Student: What is the target, and where does the antibody sit on it?

Tutor: It is a bacterial protein containing an ABM domain. The site spans strands, helices and loops, mixing hydrophobic side chains with charged ones, especially lysines.

Student: The target sequence is: MIRIVKMTFKEDKVDEFLKIFNQNKNQIRNFEGVEALELLNDKDNSNIFFTYSTWKSEEHLNNYRNSALFNTVWNSTKVLFSGKAEAWSVEKVTREKGQGTRARDKGQVAKRNTSTGSV

The starting antibody Fv is: VH: EVQLVESGGGLVQPGGSLRLSCAASGFTFKYDRSNWVRQAPGKGLEWVGQIRQSGSGYTTHYAESVKGRFTISRDDSKNSLYLQMNSLKTEDTAVYYCAREVYINGLSIYWGQGTTVTVSS VL: DIVMTQTPLSLSVTPGQPASISCKSSQSLKDDFNDIQLNWVLQKPGQSPQRLIYEASNRDSGVPDRFSGSGSGTDFTLKISRVEAEDVGVYYCMQSLSGWTFGQGTKLEIK

The predicted pose of the binder on its target:
């Protein structure tokens, strides 16, 4: 499964976030069930970042979210935000139109509230 | 000092329309979730709806009691939040507050002073 | 829809004595980041609402330490260790997980 997390930072806190991420990215990448981890930056908004991560299963993602590693990284990261973080759990579309998984179908608050876990 | 000031309240007949504004000062609201909350005379607080930031497509969410009749919008260039109220009913009579979530040192909520809407024949 | 239920709806307290307010939610208030989206809001007479507690147990800036929040899952409590005259007003629990939902409110009075 693919997990996308959007984070909006205070503009003067971007460098501090990048230090936190770089210090922890190898531990996160090596956490049980992580298959890939990328950090992306919005082309037009330098203070907006996305983590794109691939997980063996939702159970592995939940184990990470309940871990001391996540708790430490998240608590130090969230104090740097200028907006509320958002997240989606998605699958690649491998079928004809209308059979794929959609990230935002039932109201964004409810979807984000059930499936966020990465920095 | 961050301040939120609601305006546009008044007396209106059932079936009428009214537009409320919430002007912010002392802080530039761009990445926040913004809410309208109302309080009928002698009653508790009731959430009306929420609008999200531009990066989330300004998506909106409404309480069932107002869905289809009320529309929340924002103009970040004017640091302002709006509530368009259509097909007003007597049960919409309330003080209307804007409440804006903002990250300063963690998540904060700023409230306006409220504006009174009276829907009466 | 998330339902928030407060008890008691009215509370009369002798100054200097403790007060306790309970709030139950119809479902878990943990968000996608394992943060608890439960808030306590106070409306003093003639004033706009103000938040006291966020994420179940964190005091907002400027809130006296005699206020404390606790709980997890669906059961939450606001405690005031020593009630003072300025504490009068209506206390609401509020979920912020899916839109906002207020409890019915608890009116705190001094007797």
């Amino acid at each position: 499964m693919i997990r996308i997390v959007k984070m909006t930072f205070k503009e003067d806190k971007v460098d501090e976030f990048l230090k936190i991420f770089n210090q922890n990215k190898n531990q996160i990448r090596n956490f049980e069930g992580v298959e890939a981890l990328e950090l992306l930056n919005d082309k037009d908004n330098s203070n907006i970042f996305f983590t794109y991560s691939t997980w063996k299963s939702e159970e592995h993602l939940n184990n990470y979210r309940n871990s001391a590693l996540f708790n430490t990284v998240w608590n130090s990261t969230k104090v740097l935000f200028s907006g509320k973080a958002e997240a989606w759990s998605v699958e690649k579309v491998t079928r004809e139109k209308g059979q794929g998984t959609r990230a935002r179908d039932k109201g964004q608050v409810a979807k984000r509230n059930t499936s966020t876990g990465s920095v | 000092e961050v301040q939120l000031v609601e305006s546009g309240g008044g007396l209106v007949q059932p079936g009428g329309s009214l537009r409320l504004s919430c002007a912010a000062s002392g802080f530039t609201f761009k990445y926040d979730r913004s809410n309208w909350v109302r309080q009928a005379p002698g009653k508790g607080l009731e959430w009306v709806g929420q609008i999200r930031q531009s990066g989330s497509g300004y998506t909106t969410h409404y309480a069932e009691s107002v869905k289809g009749r009320f529309t929340i919008s924002r103009d970040d260039s004017k640091n302002s939040l709006y509530l368009q109220m259509n097909s007003l009913k007597t049960e919409d009579t309330a003080v209307y507050y804007c409440a804006r979530e903002v990250y300063i040192n963690g998540l904060s909520i700023y409230w306006g002073q409220g504006t009174t809407v009276t829907v009466s024949s | 829809d998330i339902v928030m239920t407060q008890t008691p709806l009215s509370l009369s307290v002798t100054p200097g004595q403790p007060a306790s307010i309970s709030c139950k939610s119809s479902q878990s208030l943990k968000d996608d980041f394992n943060d608890i989206q439960l808030n306590w809001v106070l409306q003093k007479p003639g004033q706009s609402p103000q938040r006291l507690i966020y994420e179940a147990s964190n005091r907002d800036s400027g809130v006296p330490d005699r206020f404390s929040g606790s709980g997890s899952g669906t059961d939450f409590t606001l405690k005031i260790s020593r009630v003072e005259a300025e504490d009068v007003g209506v206390y609401y629990c509020m979920q912020s997980l899916s839109g906002w939902t207020f409890g019915q409110g608890t009116k705190l009075e001094i007797k």

I call the heavy chain HC and the light chain LC, each numbered sequentially. What are the outcomes based on?

Tutor: Every structure and binding outcome here is a computed prediction, with nothing measured. Each mutant is built from and compared with the best so far, the working design.

Student: HC Ile104, in CDR-H3, only grazes target Lys10. Is I104T predicted to strengthen or weaken the complex?

Tutor: Neither, so the working design stands. The threonine's backbone hydrogen-bonds to Lys10 and the antibody shifts position, with no evident net benefit.

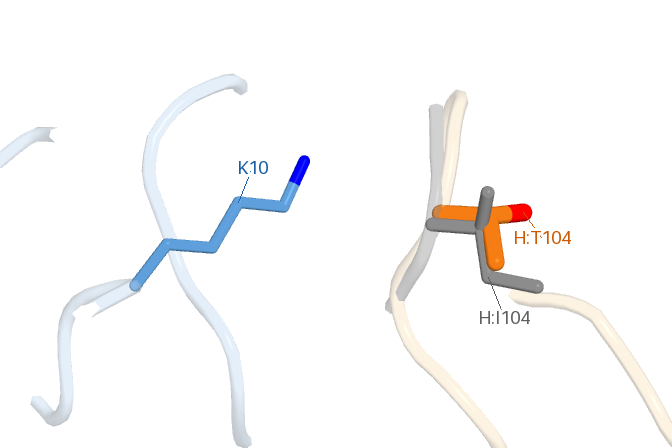
HC I104T is shown near target Lys10, with the old side chain gray, the new one orange and the target's residues blue. Dashes in these pictures mark polar contacts in a single prediction; the text goes by what most predictions agree on, which may be fewer bonds.

Student: In CDR-H2, HC Arg52 lies near the like charge of target Arg112, and HC Gln53 brushes target Thr8. Could R52K with Q53D cost the binder some predicted grip?

Tutor: No, the modelled grip tightens, and both replacements enter the working design. HC Lys52 just reaches target Glu86, while HC Asp53 makes no lasting contact. Less repulsion from Arg112 may explain the gain, though neither replacement can be credited alone.

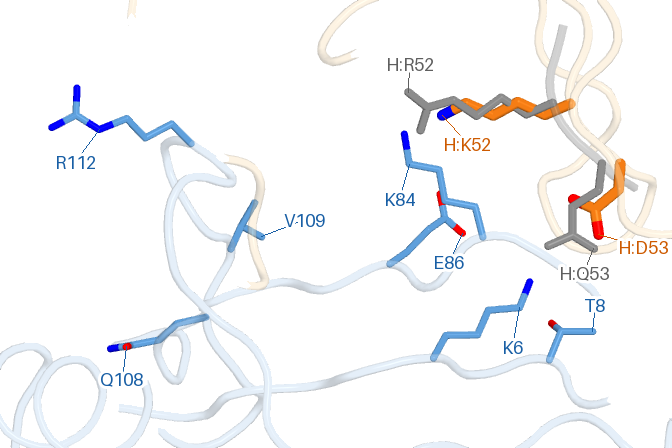
HC R52K and Q53D are shown with target residues including Thr8, Glu86 and Arg112.

Student: HC Tyr103, in CDR-H3, rests against the target loop of Phe81, Ser82, Gly83 and Lys84. LC Asn34, in CDR-L1, touches target Arg65 and hydrogen-bonds to Asn66. True or false: HC Y103V with LC N34K changes predicted binding very little.

Tutor: False; predicted binding deteriorates sharply, and the pair is dropped. No reliable arrangement of the complex emerges to explain why. Valine might cover too little of the loop, or lysine might be repelled by Arg65.

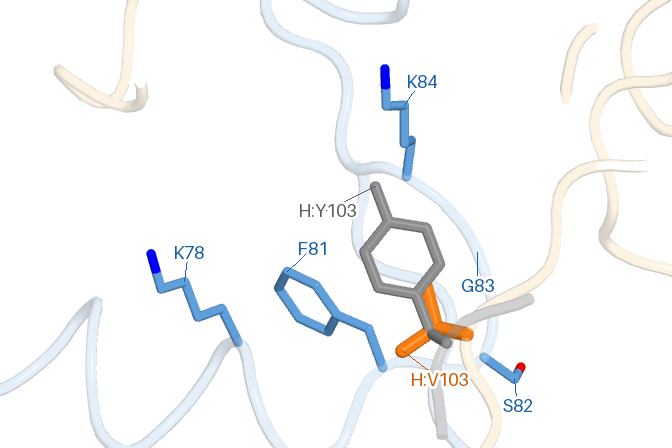
HC Y103V is shown beside target Lys78 and Phe81 through Lys84.

Student: LC Asp32, in CDR-L1, makes backbone-mediated hydrogen bonds with target Arg3, Ser115 and Thr116. Does D32E strengthen or weaken the modelled complex?

Tutor: It does neither, so aspartate stays. The longer glutamate lies against target Ala87 and hydrogen-bonds to its backbone, apparently exchanging one set of contacts for another of similar worth.

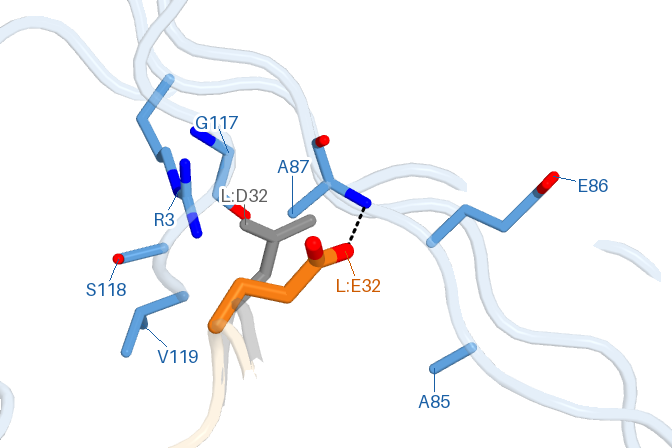
LC D32E is shown with target residues including Arg3, Ala85 and Ala87.

Student: LC Asp35, in CDR-L1, hydrogen-bonds to target Trp74 and forms a salt bridge with Lys78. Could LC D35Q, together with HC Y103Q at the tyrosine covering the target's Phe81 loop, loosen the predicted grip?

Tutor: Yes, the computed grip loosens greatly, and neither is kept. HC Gln103 touches target Phe81 and hydrogen-bonds to the Lys78 backbone, while LC Gln35 leans on Trp74 and hydrogen-bonds to Lys78. These contacts probably cannot repay the combined loss of loop coverage and a salt bridge.

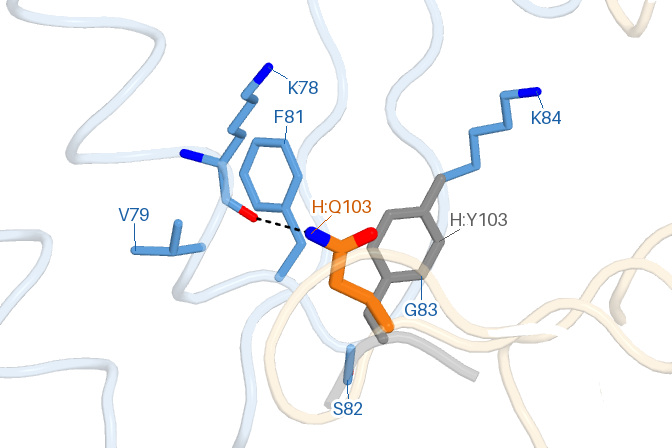
HC Y103Q is shown with target Lys78, Val79 and Phe81 through Lys84.

Student: HC Ser56, in CDR-H2, hydrogen-bonds to target Glu86. True or false: S56W makes little difference to predicted binding.

Tutor: False; binding is expected to deteriorate, so serine remains. Tryptophan presses against target Lys6, Glu86 and Trp88, but the hydrogen bond is gone. A small hydroxyl seems to suit this charged patch better than a bulky ring.

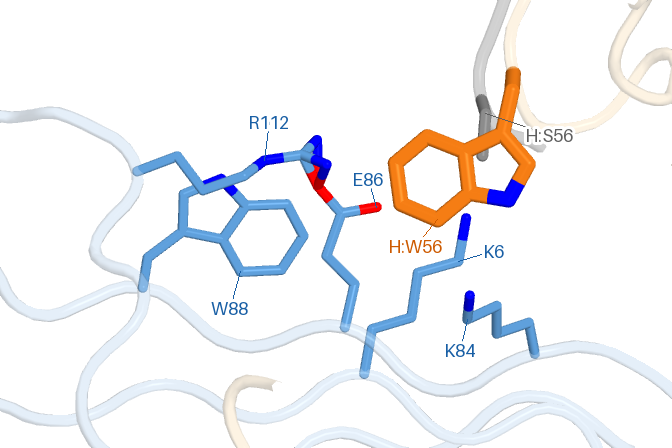
HC S56W is shown with target residues including Lys6, Glu86 and Trp88.

Student: Suppose HC Y103R replaces the tyrosine on the target's Phe81 loop, and LC D35R the aspartate holding target Trp74 and Lys78. Is the predicted complex stronger or weaker?

Tutor: Far weaker in the prediction, so the working design is unchanged. The antibody cannot be placed with confidence, leaving its contacts unknown. Two added positive charges near target Lys78 and Lys84 would plausibly be repelled.

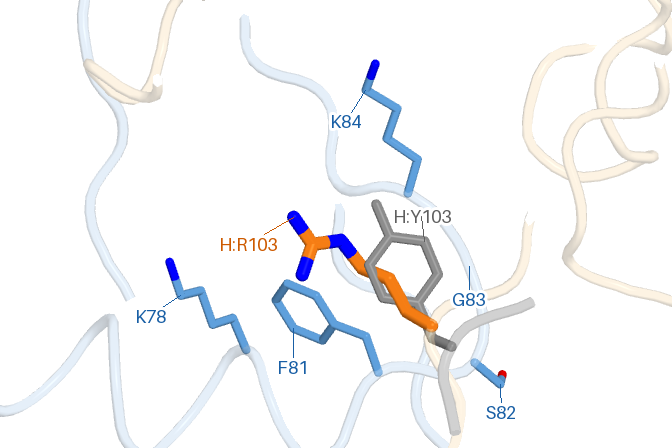
HC Y103R is laid onto the working design's pose, beside target Lys78 and Phe81 through Lys84.

Student: HC Y103G removes that same ring from the loop, and LC N34W replaces the asparagine contacting target Arg65 and Asn66. Could they cost some modelled grip?

Tutor: Yes, the predicted loss is large, and both are discarded. There is no trustworthy structure to read contacts from. Glycine may leave a gap and make CDR-H3 floppier, while tryptophan may crowd a polar spot.

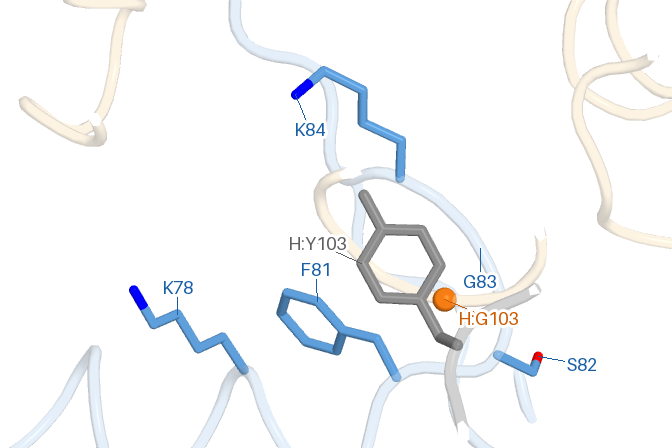
HC Y103G is shown near target Lys78 and Phe81 through Lys84.

Student: HC Arg33, in CDR-H1, lies against target Lys84, positive beside positive, and HC Ile104 still grazes target Lys10. True or false: R33W with I104K leaves predicted binding much the same.

Tutor: False; predicted binding improves, and both join the working design. HC Trp33 rests on target Lys84 and Glu86, HC Lys104 hardly reaches Lys10, and HC Glu101 gains a salt bridge with Lys84. Exchanging a repelling charge for an aromatic face probably gives Lys84 a better home, though the two replacements are not separated here.

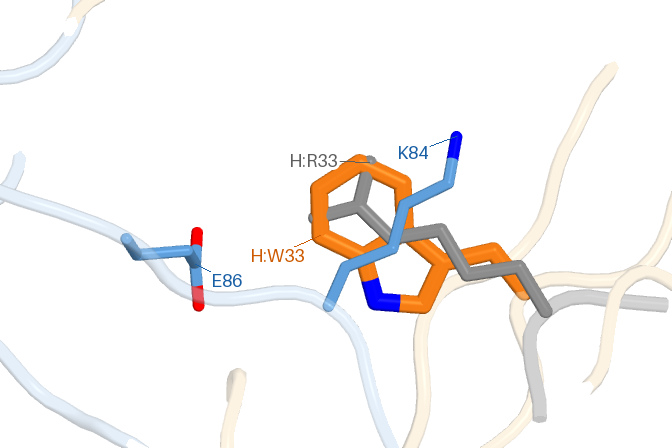
HC R33W is shown with target Lys84 and Glu86.

Student: LC D35G, on its own, removes the side chain bonded to target Trp74 and Lys78. Does it strengthen or weaken the computed complex?

Tutor: It greatly weakens the predicted complex, so aspartate stays. Glycine has no stable contact, and the antibody shifts. HC Tyr31 gains contacts with target Glu11, Asn47 and Ile48, but HC Gly55 loses its bond to target Lys6, LC Phe33 its contact with target Glu86, and LC Asn34 its bond to target Arg65. This suggests the aspartate helps position the whole interface.

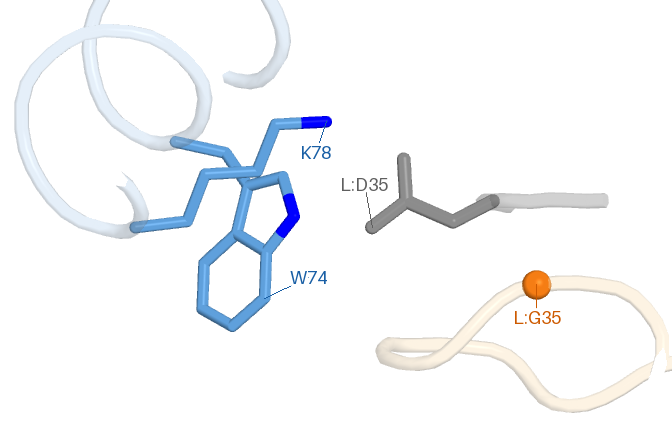
LC D35G is shown with target Trp74 and Lys78.

Student: HC Tyr103 still covers target Phe81 through Lys84. Could Y103L alone cost some predicted grip?

Tutor: Yes, the modelled grip loosens, and tyrosine is retained. Leucine covers Phe81 through Gly83 but misses Lys84. Elsewhere, HC Asp53 approaches the like charge of target Glu86, while LC Asp32 gains salt bridges with target Arg65 and Arg112. The shorter reach across the loop may account for part of the loss.

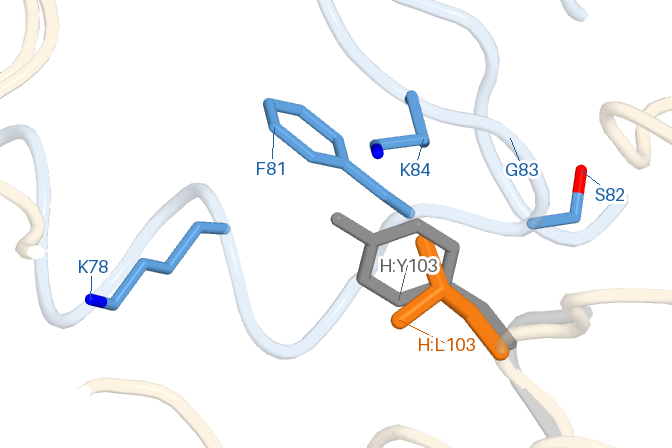
HC Y103L is shown beside target Lys78 and Phe81 through Lys84.

Student: In CDR-L1, LC Asp31 has no persistent contact, whereas LC Phe33 nestles among target Val5, Trp74, Ala85, Glu86 and Ala87. True or false: D31N with F33V hardly changes predicted binding.

Tutor: False; computed binding deteriorates severely, and neither is carried forward. No dependable placement emerges. Valine is probably too small for that largely hydrophobic patch, although losing the aspartate's charge could also matter.

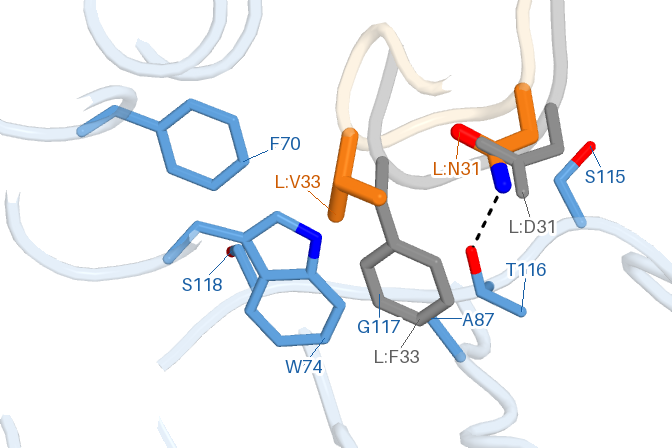
LC F33V and D31N are shown with target residues including Phe70, Trp74 and Ala87.

Student: HC Gly55, in CDR-H2, hydrogen-bonds through its backbone to target Lys6. Is G55T expected to strengthen or weaken the complex?

Tutor: It is expected to strengthen it, and this mutant becomes the working design. Threonine keeps the backbone bond, adds a side-chain hydrogen bond to Lys6 and touches target Ile48. Its hydroxyl and methyl groups seem well matched to one charged and one hydrophobic neighbor.

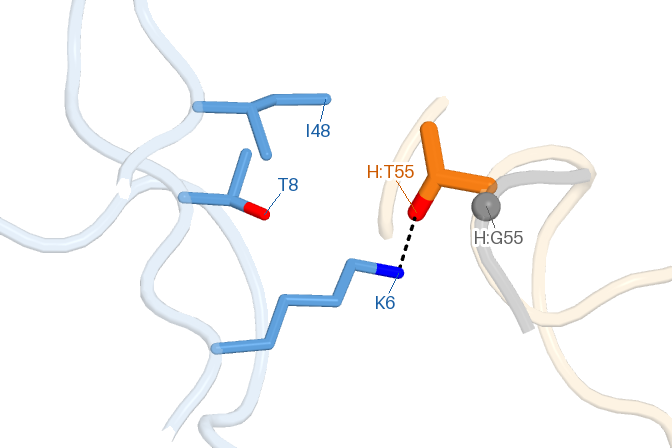
HC G55T is shown with target Lys6, Thr8 and Ile48.

Student: LC Ala56, in CDR-L2, has no regular contact with the target. Could A56V cost any predicted grip?

Tutor: No, the computed grip stays about as before, and alanine is kept. Valine also makes no lasting contact, which probably explains the result. HC Lys52 comes near the like charge of target Arg112 without an evident penalty.

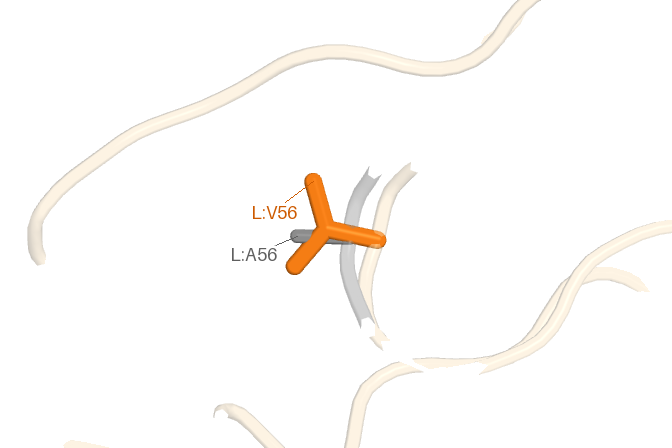
LC A56V is shown with no target residue close enough to draw.

Student: HC Ser56 now hydrogen-bonds to target Lys6 and Glu86, and HC Tyr103 lies along the target's Phe81 loop. True or false: S56R with Y103W changes modelled binding very little.

Tutor: False; predicted binding falls steeply, so both are dropped. HC Trp103 touches the same loop residues, and HC Arg56 forms a salt bridge with Glu86 and a hydrogen bond to the target's Lys84 backbone. However, Glu86 loses its contact with HC Trp33 and a salt bridge it now has with HC Lys52, and HC Thr55 loses its backbone bond to Lys6. Either larger residue may be disturbing the surrounding fit.

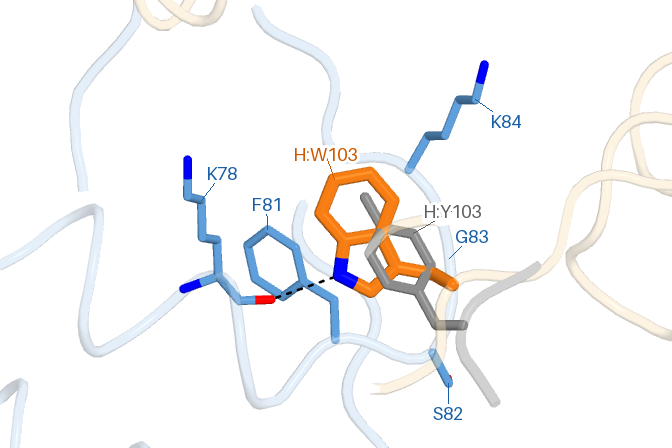
HC Y103W is shown with target Lys78 and Phe81 through Lys84.

Student: HC Thr55 bonds to target Lys6 and touches Ile48. Does T55I strengthen or weaken the predicted complex?

Tutor: It weakens the modelled complex, so threonine stays. Isoleucine touches both residues but makes no hydrogen bond to Lys6, and LC Asp32 no longer rests against target Arg3. Hydrophobic contact alone seems a poor substitute for those bonds.

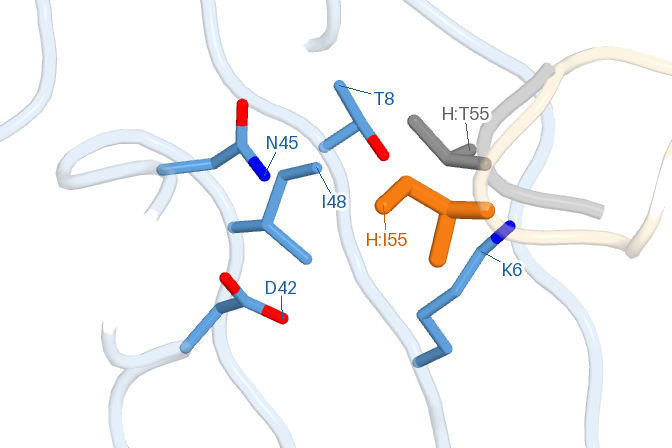
HC T55I is shown with target residues including Lys6, Thr8 and Ile48.

Student: Which design is best overall?

Tutor: The one carrying HC R33W, R52K, Q53D, G55T and I104K, with LC unchanged. It is predicted to bind far better than the start, and its interface is modelled with confidence.

Its sequence is: VH: EVQLVESGGGLVQPGGSLRLSCAASGFTFKYDWSNWVRQAPGKGLEWVGQIKDSTSGYTTHYAESVKGRFTISRDDSKNSLYLQMNSLKTEDTAVYYCAREVYKNGLSIYWGQGTTVTVSS VL: DIVMTQTPLSLSVTPGQPASISCKSSQSLKDDFNDIQLNWVLQKPGQSPQRLIYEASNRDSGVPDRFSGSGSGTDFTLKISRVEAEDVGVYYCMQSLSGWTFGQGTKLEIK

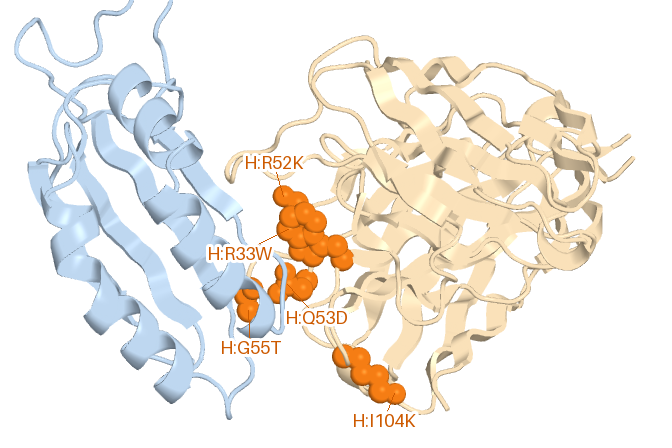
The whole final complex is shown with the target pale blue, the binder pale orange and the side chains that differ from the start as orange spheres.

Student: So what does this target want from a binder?

Tutor: The predictions favor aromatic cover in two places: HC Tyr103 along target Phe81 through Lys84, and LC Phe33 among target Val5, Phe70, Trp74, Ala85 and Ala87, though the phenylalanine is only ever replaced as part of a pair. They also favor acidic partners for the target's lysines, with LC Asp35 and LC Glu55 meeting Lys78, and HC Glu101 meeting Lys84 beside the ring of HC Trp33.

Around target Lys6 and Glu86, they favor small hydroxyl side chains, HC Thr55 and Ser56, with HC Lys52 supplying a salt bridge to Glu86. HC Tyr31 and LC Asn34 add hydrogen bonds to target Asn47 and Asn66, respectively.

The predictions argue against placing positive charge beside target Lys78 or Lys84, shrinking the aromatic residues, removing LC Asp35, or trading the hydrogen bonds at HC positions 55 and 56 for bulk.